A nanobody against a plant TATA-box binding protein

A tryptophan lies on a β-strand of this TATA-box binding protein from Pentapetalae, amid valines and leucines and close to a loop carrying glutamate and further hydrophobic side chains. The binder modelled against this surface was a 113-residue nanobody. All structures and effects on binding described here were inferred by computation, and none was observed in an experiment.

Target sequence: MEELYYSSLYGGRVSYQRVETQNITQTVNIVASCDVKFNIKLERLAAAAISHGVVVYEPELFPGLVVWMKQPKIVLLIFASGKMVIAGAKVRDETYTAFANIYPVLKKIQQ

Starting nanobody: QVQLQESGGGLVQPGGSLRLSCAASGTIVSEYAMGWYRQAPGKERELVASIGPNGNTIYAESVEGRFTISRDNVKNTLYLQMNSLKPEDTAMYYCRDKERKSWGQGTQVTVSS

A model of the two together, with the target as the first chain:
């Protein structure tokens, strides 16, 4: 599995927070980033990723392709450079699961 | 058939706050990817914030930590809470149904000392 780097959207820093609550509610939003190190044809990805959730690609308004994944409940931002952001996770395993779900699709459209 | 009407814009001093509303009909704000965009004079329209049906959100780097997108499913309304406003936030703000590709009319936000 590709190693994930934690960063904010558009390359800022991301703070990882663990929620340890008994009687308090805290929101945890883990953001990770990754570089698959190959270019991605985002138009092809837009069609191929539909089974994973809601896919939006509007290159004239935003250069990345967005996937609001159903399981896990994660949002992915994927750029043509192969860089991507995985956000909305409550635990780190959700970021790895989201990547594992999308990576075969990325490899398939590469071919 | 999708109708989106923004409101809540206005003139505000730097550091101030505004809450934009987008009343929707012909779509359901909880079921589709929705977003706020802005366009400053002489610039291209750009993404400010998005929220998807799974509830996860995306923010432009320039507004992260200051703006919050949300929705009220009972009122079928999308919101943008804008805090710590800066002069560079001055723009026409638009609501969009990103899947149905529909725009609202826009509401002007002006941040001026």

Residues are numbered sequentially along each chain, without an antibody numbering scheme. In the starting model, the target's W68 was surrounded by A33 of CDR1 and S50, N54, N56 and I58 of CDR2. CDR3 reached the target's V54, V56 and E58, while framework residues lay against its L61 and F62. Each mutant was made from, and compared with, the best design so far, called the working design.

The replacement G52L, in CDR2, was predicted to impair binding severely. The glycine had only grazed the target's W68, and with leucine there the complex could not be modelled with confidence. Glycine probably allowed a close approach or a backbone conformation that a residue with a side chain could not match.

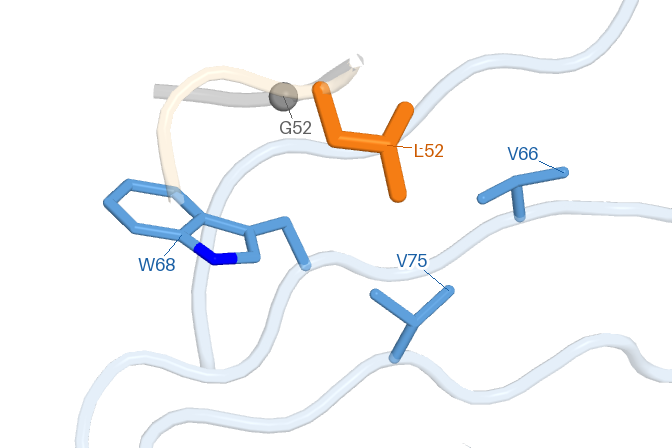
G52L near the target's V66, W68 and V75, with the old side chain in gray, the new in orange and target residues in blue. The close-ups each come from a single predicted structure, whose polar contacts are dashed; the text counts only contacts that most of the models share.

With I58F, also in CDR2, predicted affinity decreased sharply. The isoleucine had rested on the target's V66, W68, V75 and L77, whereas the mutant had no reliable placement. Phenylalanine is hydrophobic too, but its broad, rigid ring may not have fitted this patch.

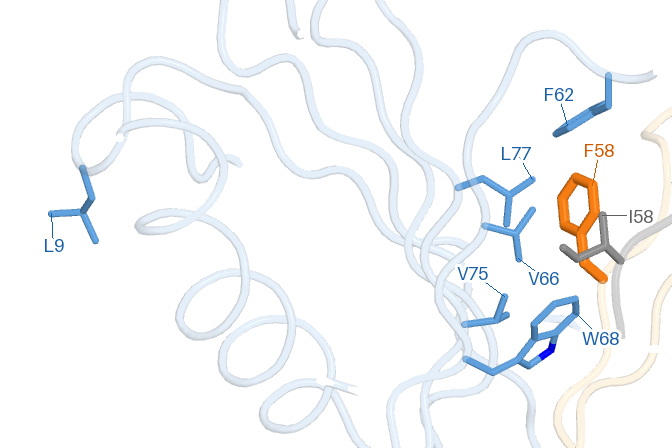
I58F with the target's F62, V66, W68, V75 and L77.

Next door, T57P improved predicted binding and became the working design. Both threonine and proline merely brushed the target's V75, and the nanobody's I58 lost its contact with W68, so the contacts did not explain the gain. Proline restricts the backbone and may have steadied CDR2 in a suitable shape.

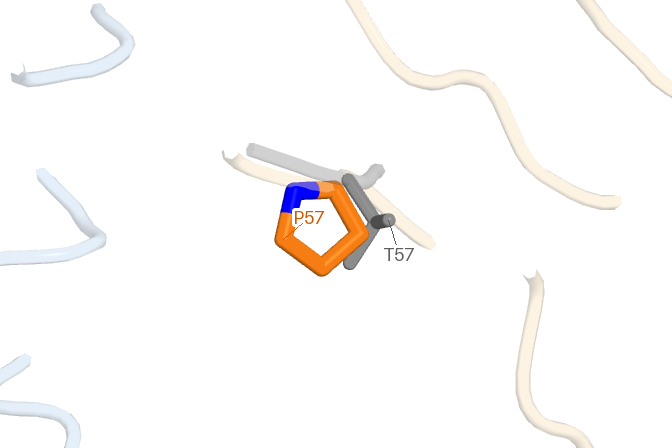
T57P, with no target residue near enough to be drawn.

The CDR2 pair N54H and P57Q greatly reduced predicted binding. N54 had lain against the target's W68 and K73 and hydrogen-bonded to the backbone of M69 and I74, and no dependable pose emerged for the mutant. Histidine might have disturbed those bonds, but the proline was removed too, so the effects could not be separated.

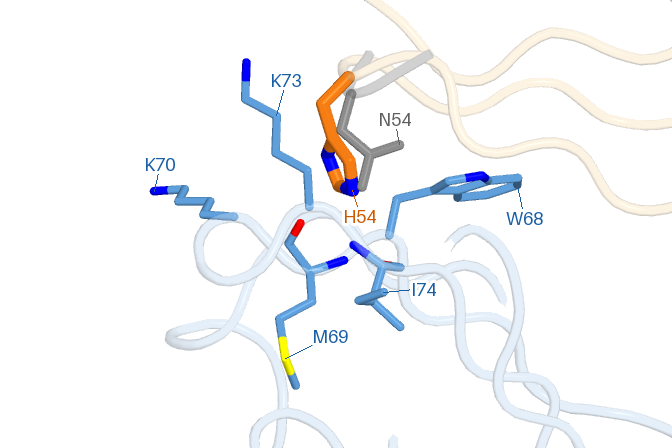
N54H, laid onto the earlier design's pose, with the target's W68, M69, K73 and I74.

Y32T in CDR1 together with K98I in CDR3 increased predicted affinity, and both joined P57 in the working design. Position 32 had no stable target contact before or after. At 98, isoleucine took over the lysine's contact with the target's V56, plausibly a better match for a nonpolar neighbour. In the framework, R45 came to rest on the target's L61, and L47 formed a main-chain hydrogen bond with the same residue. Meanwhile Y37 lost its hydrogen bond to the target's E58, and I58 its contact with V66. Neither replacement was tested alone, so the credit belonged to the pair.

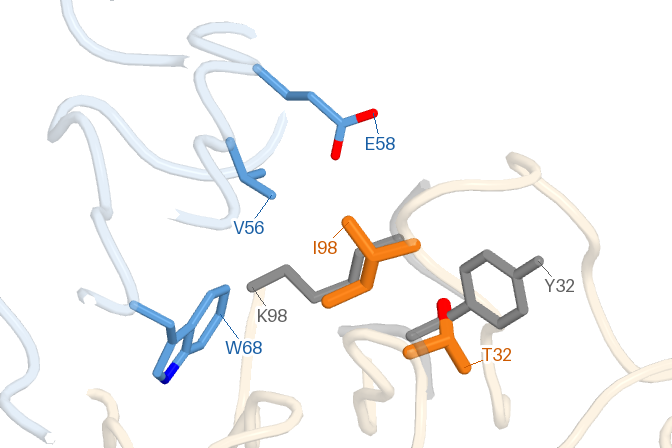
K98I and Y32T, with the target's V56, E58 and W68.

Predicted binding fell steeply with I51Q and P53I in CDR2. I51 had made only marginal contact with the target's W68, and P53 had sat against V54. The mutant could not be placed convincingly. Either a polar residue at 51 or the loss of the proline's rigidity could have upset the loop.

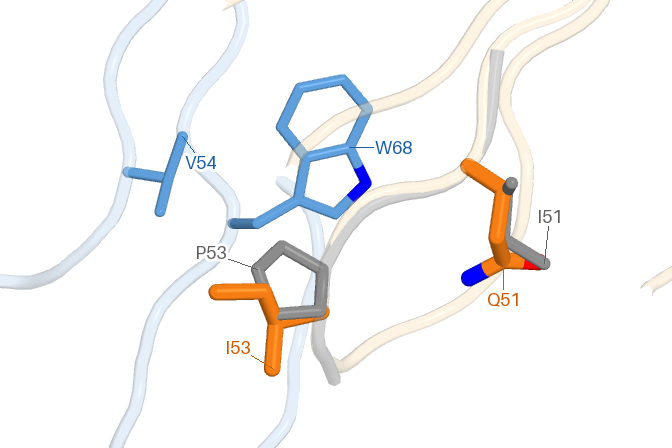
P53I and I51Q, laid onto the earlier design's pose, with the target's V54 and W68.

N56D, in CDR2, was predicted to impair binding strongly. Aspartate preserved the main-chain hydrogen bond to the target's W68 and the packing against V75, but lost the hydrogen bond to the backbone of K73. The two side chains are nearly the same shape, yet asparagine's amide can donate a hydrogen bond to a backbone carbonyl and a carboxylate cannot. The missing donor, perhaps with the cost of burying a charge, was the likely cause.

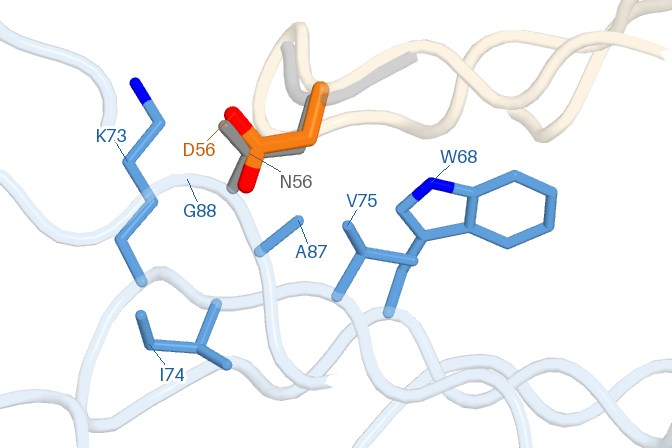
N56D with the target's W68, K73, I74 and V75.

P57N reduced predicted binding, and the proline stayed. Asparagine skimmed the target's V75 just as proline had, and the nanobody's I58 even regained its contact with V66. Proline had now outperformed both threonine and asparagine with no evident advantage in contacts, consistent with an effect on loop conformation.

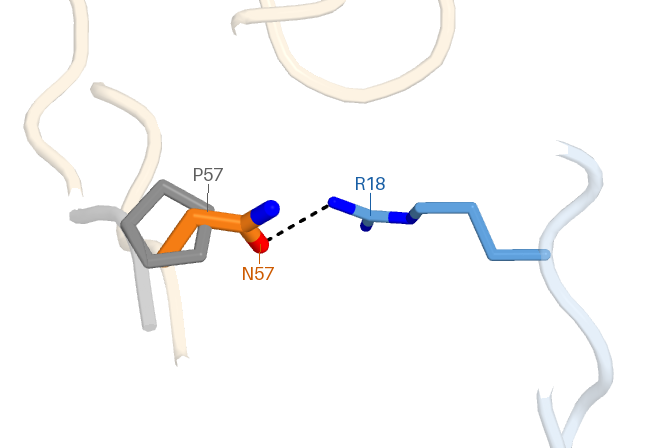
P57N with the target's R18.

G52T brought a large decrease in predicted affinity. The glycine's light touch on the target's W68 gave way to a model with no trustworthy pose. Threonine is smaller and more polar than leucine, so the similar result suggested little tolerance for a side chain here.

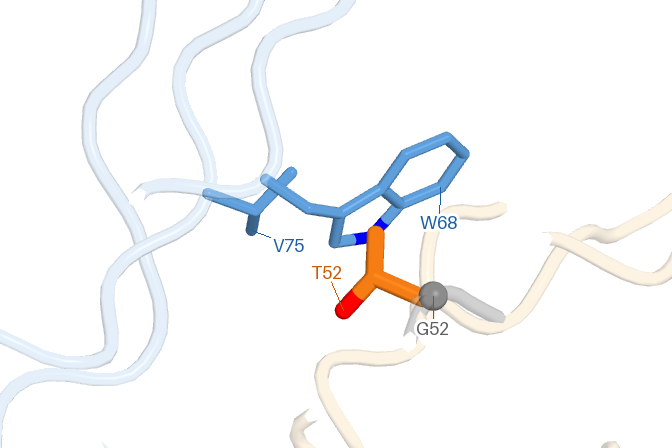
G52T, laid onto the earlier design's pose, with the target's W68 and V75.

With I98M in CDR3, predicted binding was essentially unchanged, and the working design kept isoleucine. Methionine maintained the contact with the target's V56 and also reached W68. Elsewhere the nanobody's I58 recovered V66, while R45 left L61. The position seemed to accept either hydrophobic side chain, and the longer reach brought no net benefit.

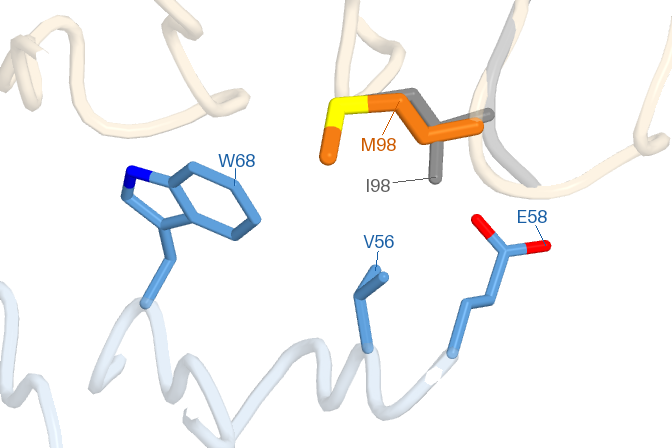
I98M with the target's V56, E58 and W68.

Combining N54V with P57A was predicted to impair binding heavily. The resulting pose was too uncertain to interpret. Valine has no side-chain group that could reproduce N54's hydrogen bonds to the backbone of the target's M69 and I74. Once again, however, the proline had gone at the same time, so the asparagine's own share remained unknown.

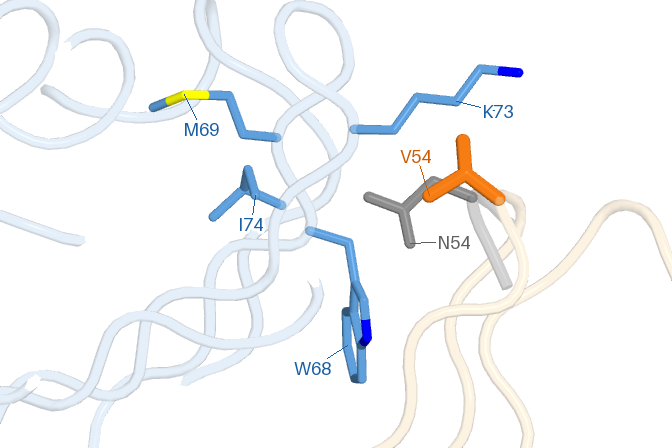
N54V with the target's W68, M69, K73 and I74.

For R96T in CDR3, predicted binding was greatly reduced. Arginine had formed a salt bridge with the target's E58, whereas the short, neutral threonine made no lasting contact. With the Y37 hydrogen bond already gone, this probably left the glutamate without a partner in the interface.

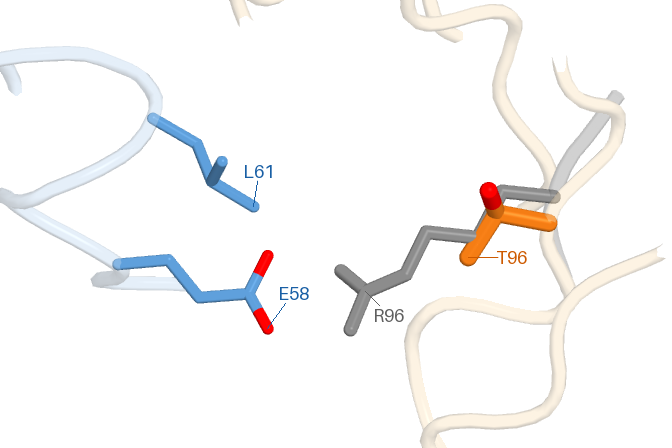
R96T with the target's E58 and L61.

E99Q, further along CDR3, left predicted affinity about the same and was not carried forward. Glutamine lay against the target's V54 as glutamate had. That contact presumably relied on the aliphatic stem the two share, with the charge mattering little.

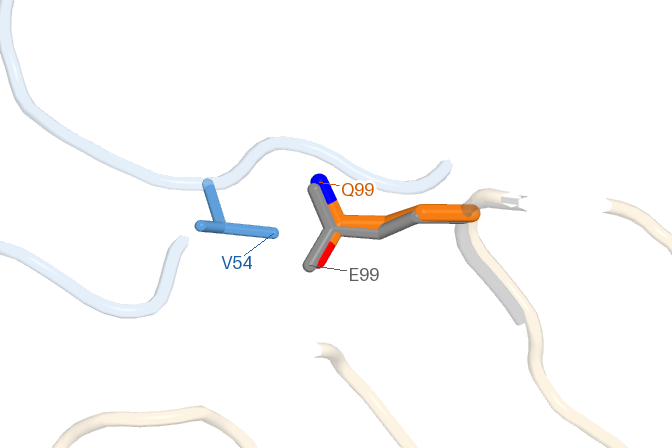
E99Q with the target's V54.

N56F caused a steep drop in predicted binding. The ring kept the contact with the target's V75 and reached N29, V31 and A87, but the hydrogen bonds to W68 and K73 disappeared and the nanobody shifted. Its P53 left V54, and N54 lost its bonds to the backbone of M69 and I74. New hydrophobic contacts apparently could not make up for dislodging the polar network of CDR2.

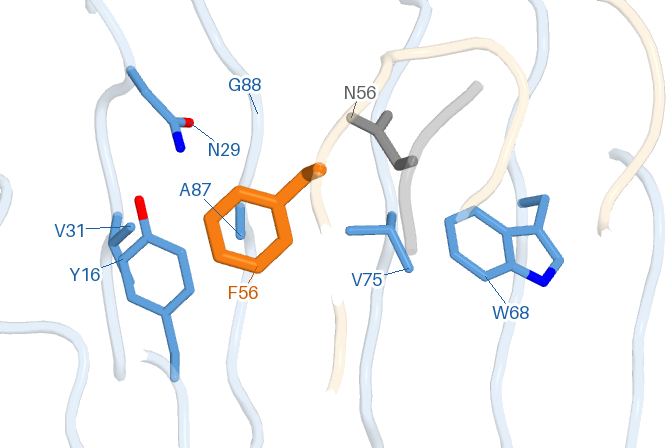
N56F with the target's N29, V31, W68, V75 and A87.

N56H with I58Y also decreased predicted affinity drastically. N56 had hydrogen-bonded to the target's W68 and K73, and both original residues had touched V75, but the mutant gave no credible arrangement. The result could not be assigned to either replacement, although it agreed with the poor predictions for phenylalanine at each position.

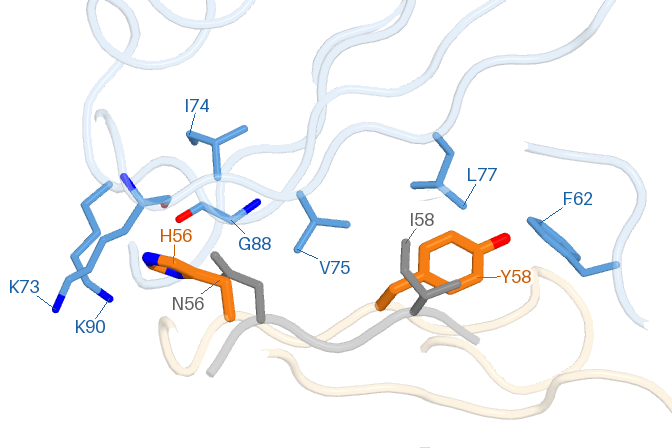
N56H and I58Y with the target's K73, I74, V75 and L77.

The CDR2 replacements S50Y and G52I together were predicted to impair binding profoundly. The small serine had fitted against the target's W68, with the glycine just in reach of it, and the mutant's position was left unresolved. Crowding at the tryptophan seemed likely. Given the other replacements of G52, isoleucine alone might have sufficed, so little could be concluded about tyrosine at 50.

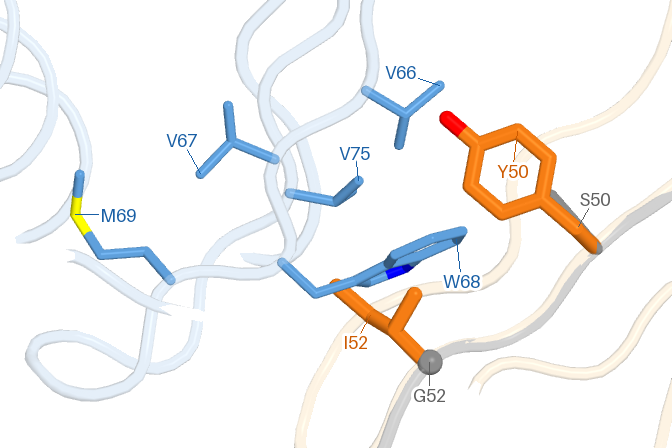
S50Y and G52I, laid onto the earlier design's pose, with the target's V66, W68, M69 and V75.

The best design overall carried Y32T, T57P and K98I. Its interface was modelled with confidence, and its predicted binding was greatly improved over that of the starting nanobody.

Final nanobody: QVQLQESGGGLVQPGGSLRLSCAASGTIVSETAMGWYRQAPGKERELVASIGPNGNPIYAESVEGRFTISRDNVKNTLYLQMNSLKPEDTAMYYCRDIERKSWGQGTQVTVSS

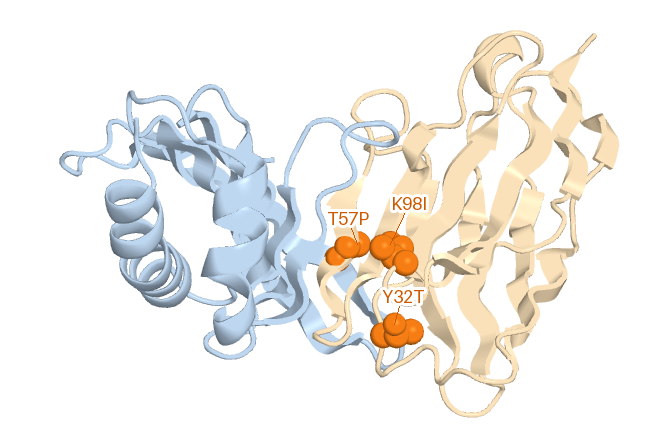
The final complex, with the target in pale blue, the nanobody in pale orange and the side chains that differ from the start as orange spheres.

For this target, the predictions favored a compact CDR2 fitted around W68, with small residues at binder positions 33 and 50 and glycine at 52. They favored asparagine at 56 for its hydrogen bond to the target's backbone, and supported keeping N54, although it was never replaced alone. Proline was preferred at 57, and isoleucine over an aromatic ring at 58, beside the target's V75. In CDR3, arginine was favored at 96 to pair with the target's E58. Isoleucine or methionine served at 98 against V56, and glutamate or glutamine at 99 against V54. The framework's Y37, R45, L47 and W103 covered the target's loop at L61 and F62, but were not varied. The changes the predictions argued against most clearly were added bulk in CDR2, a negative charge at 56 and loss of the salt bridge at 96.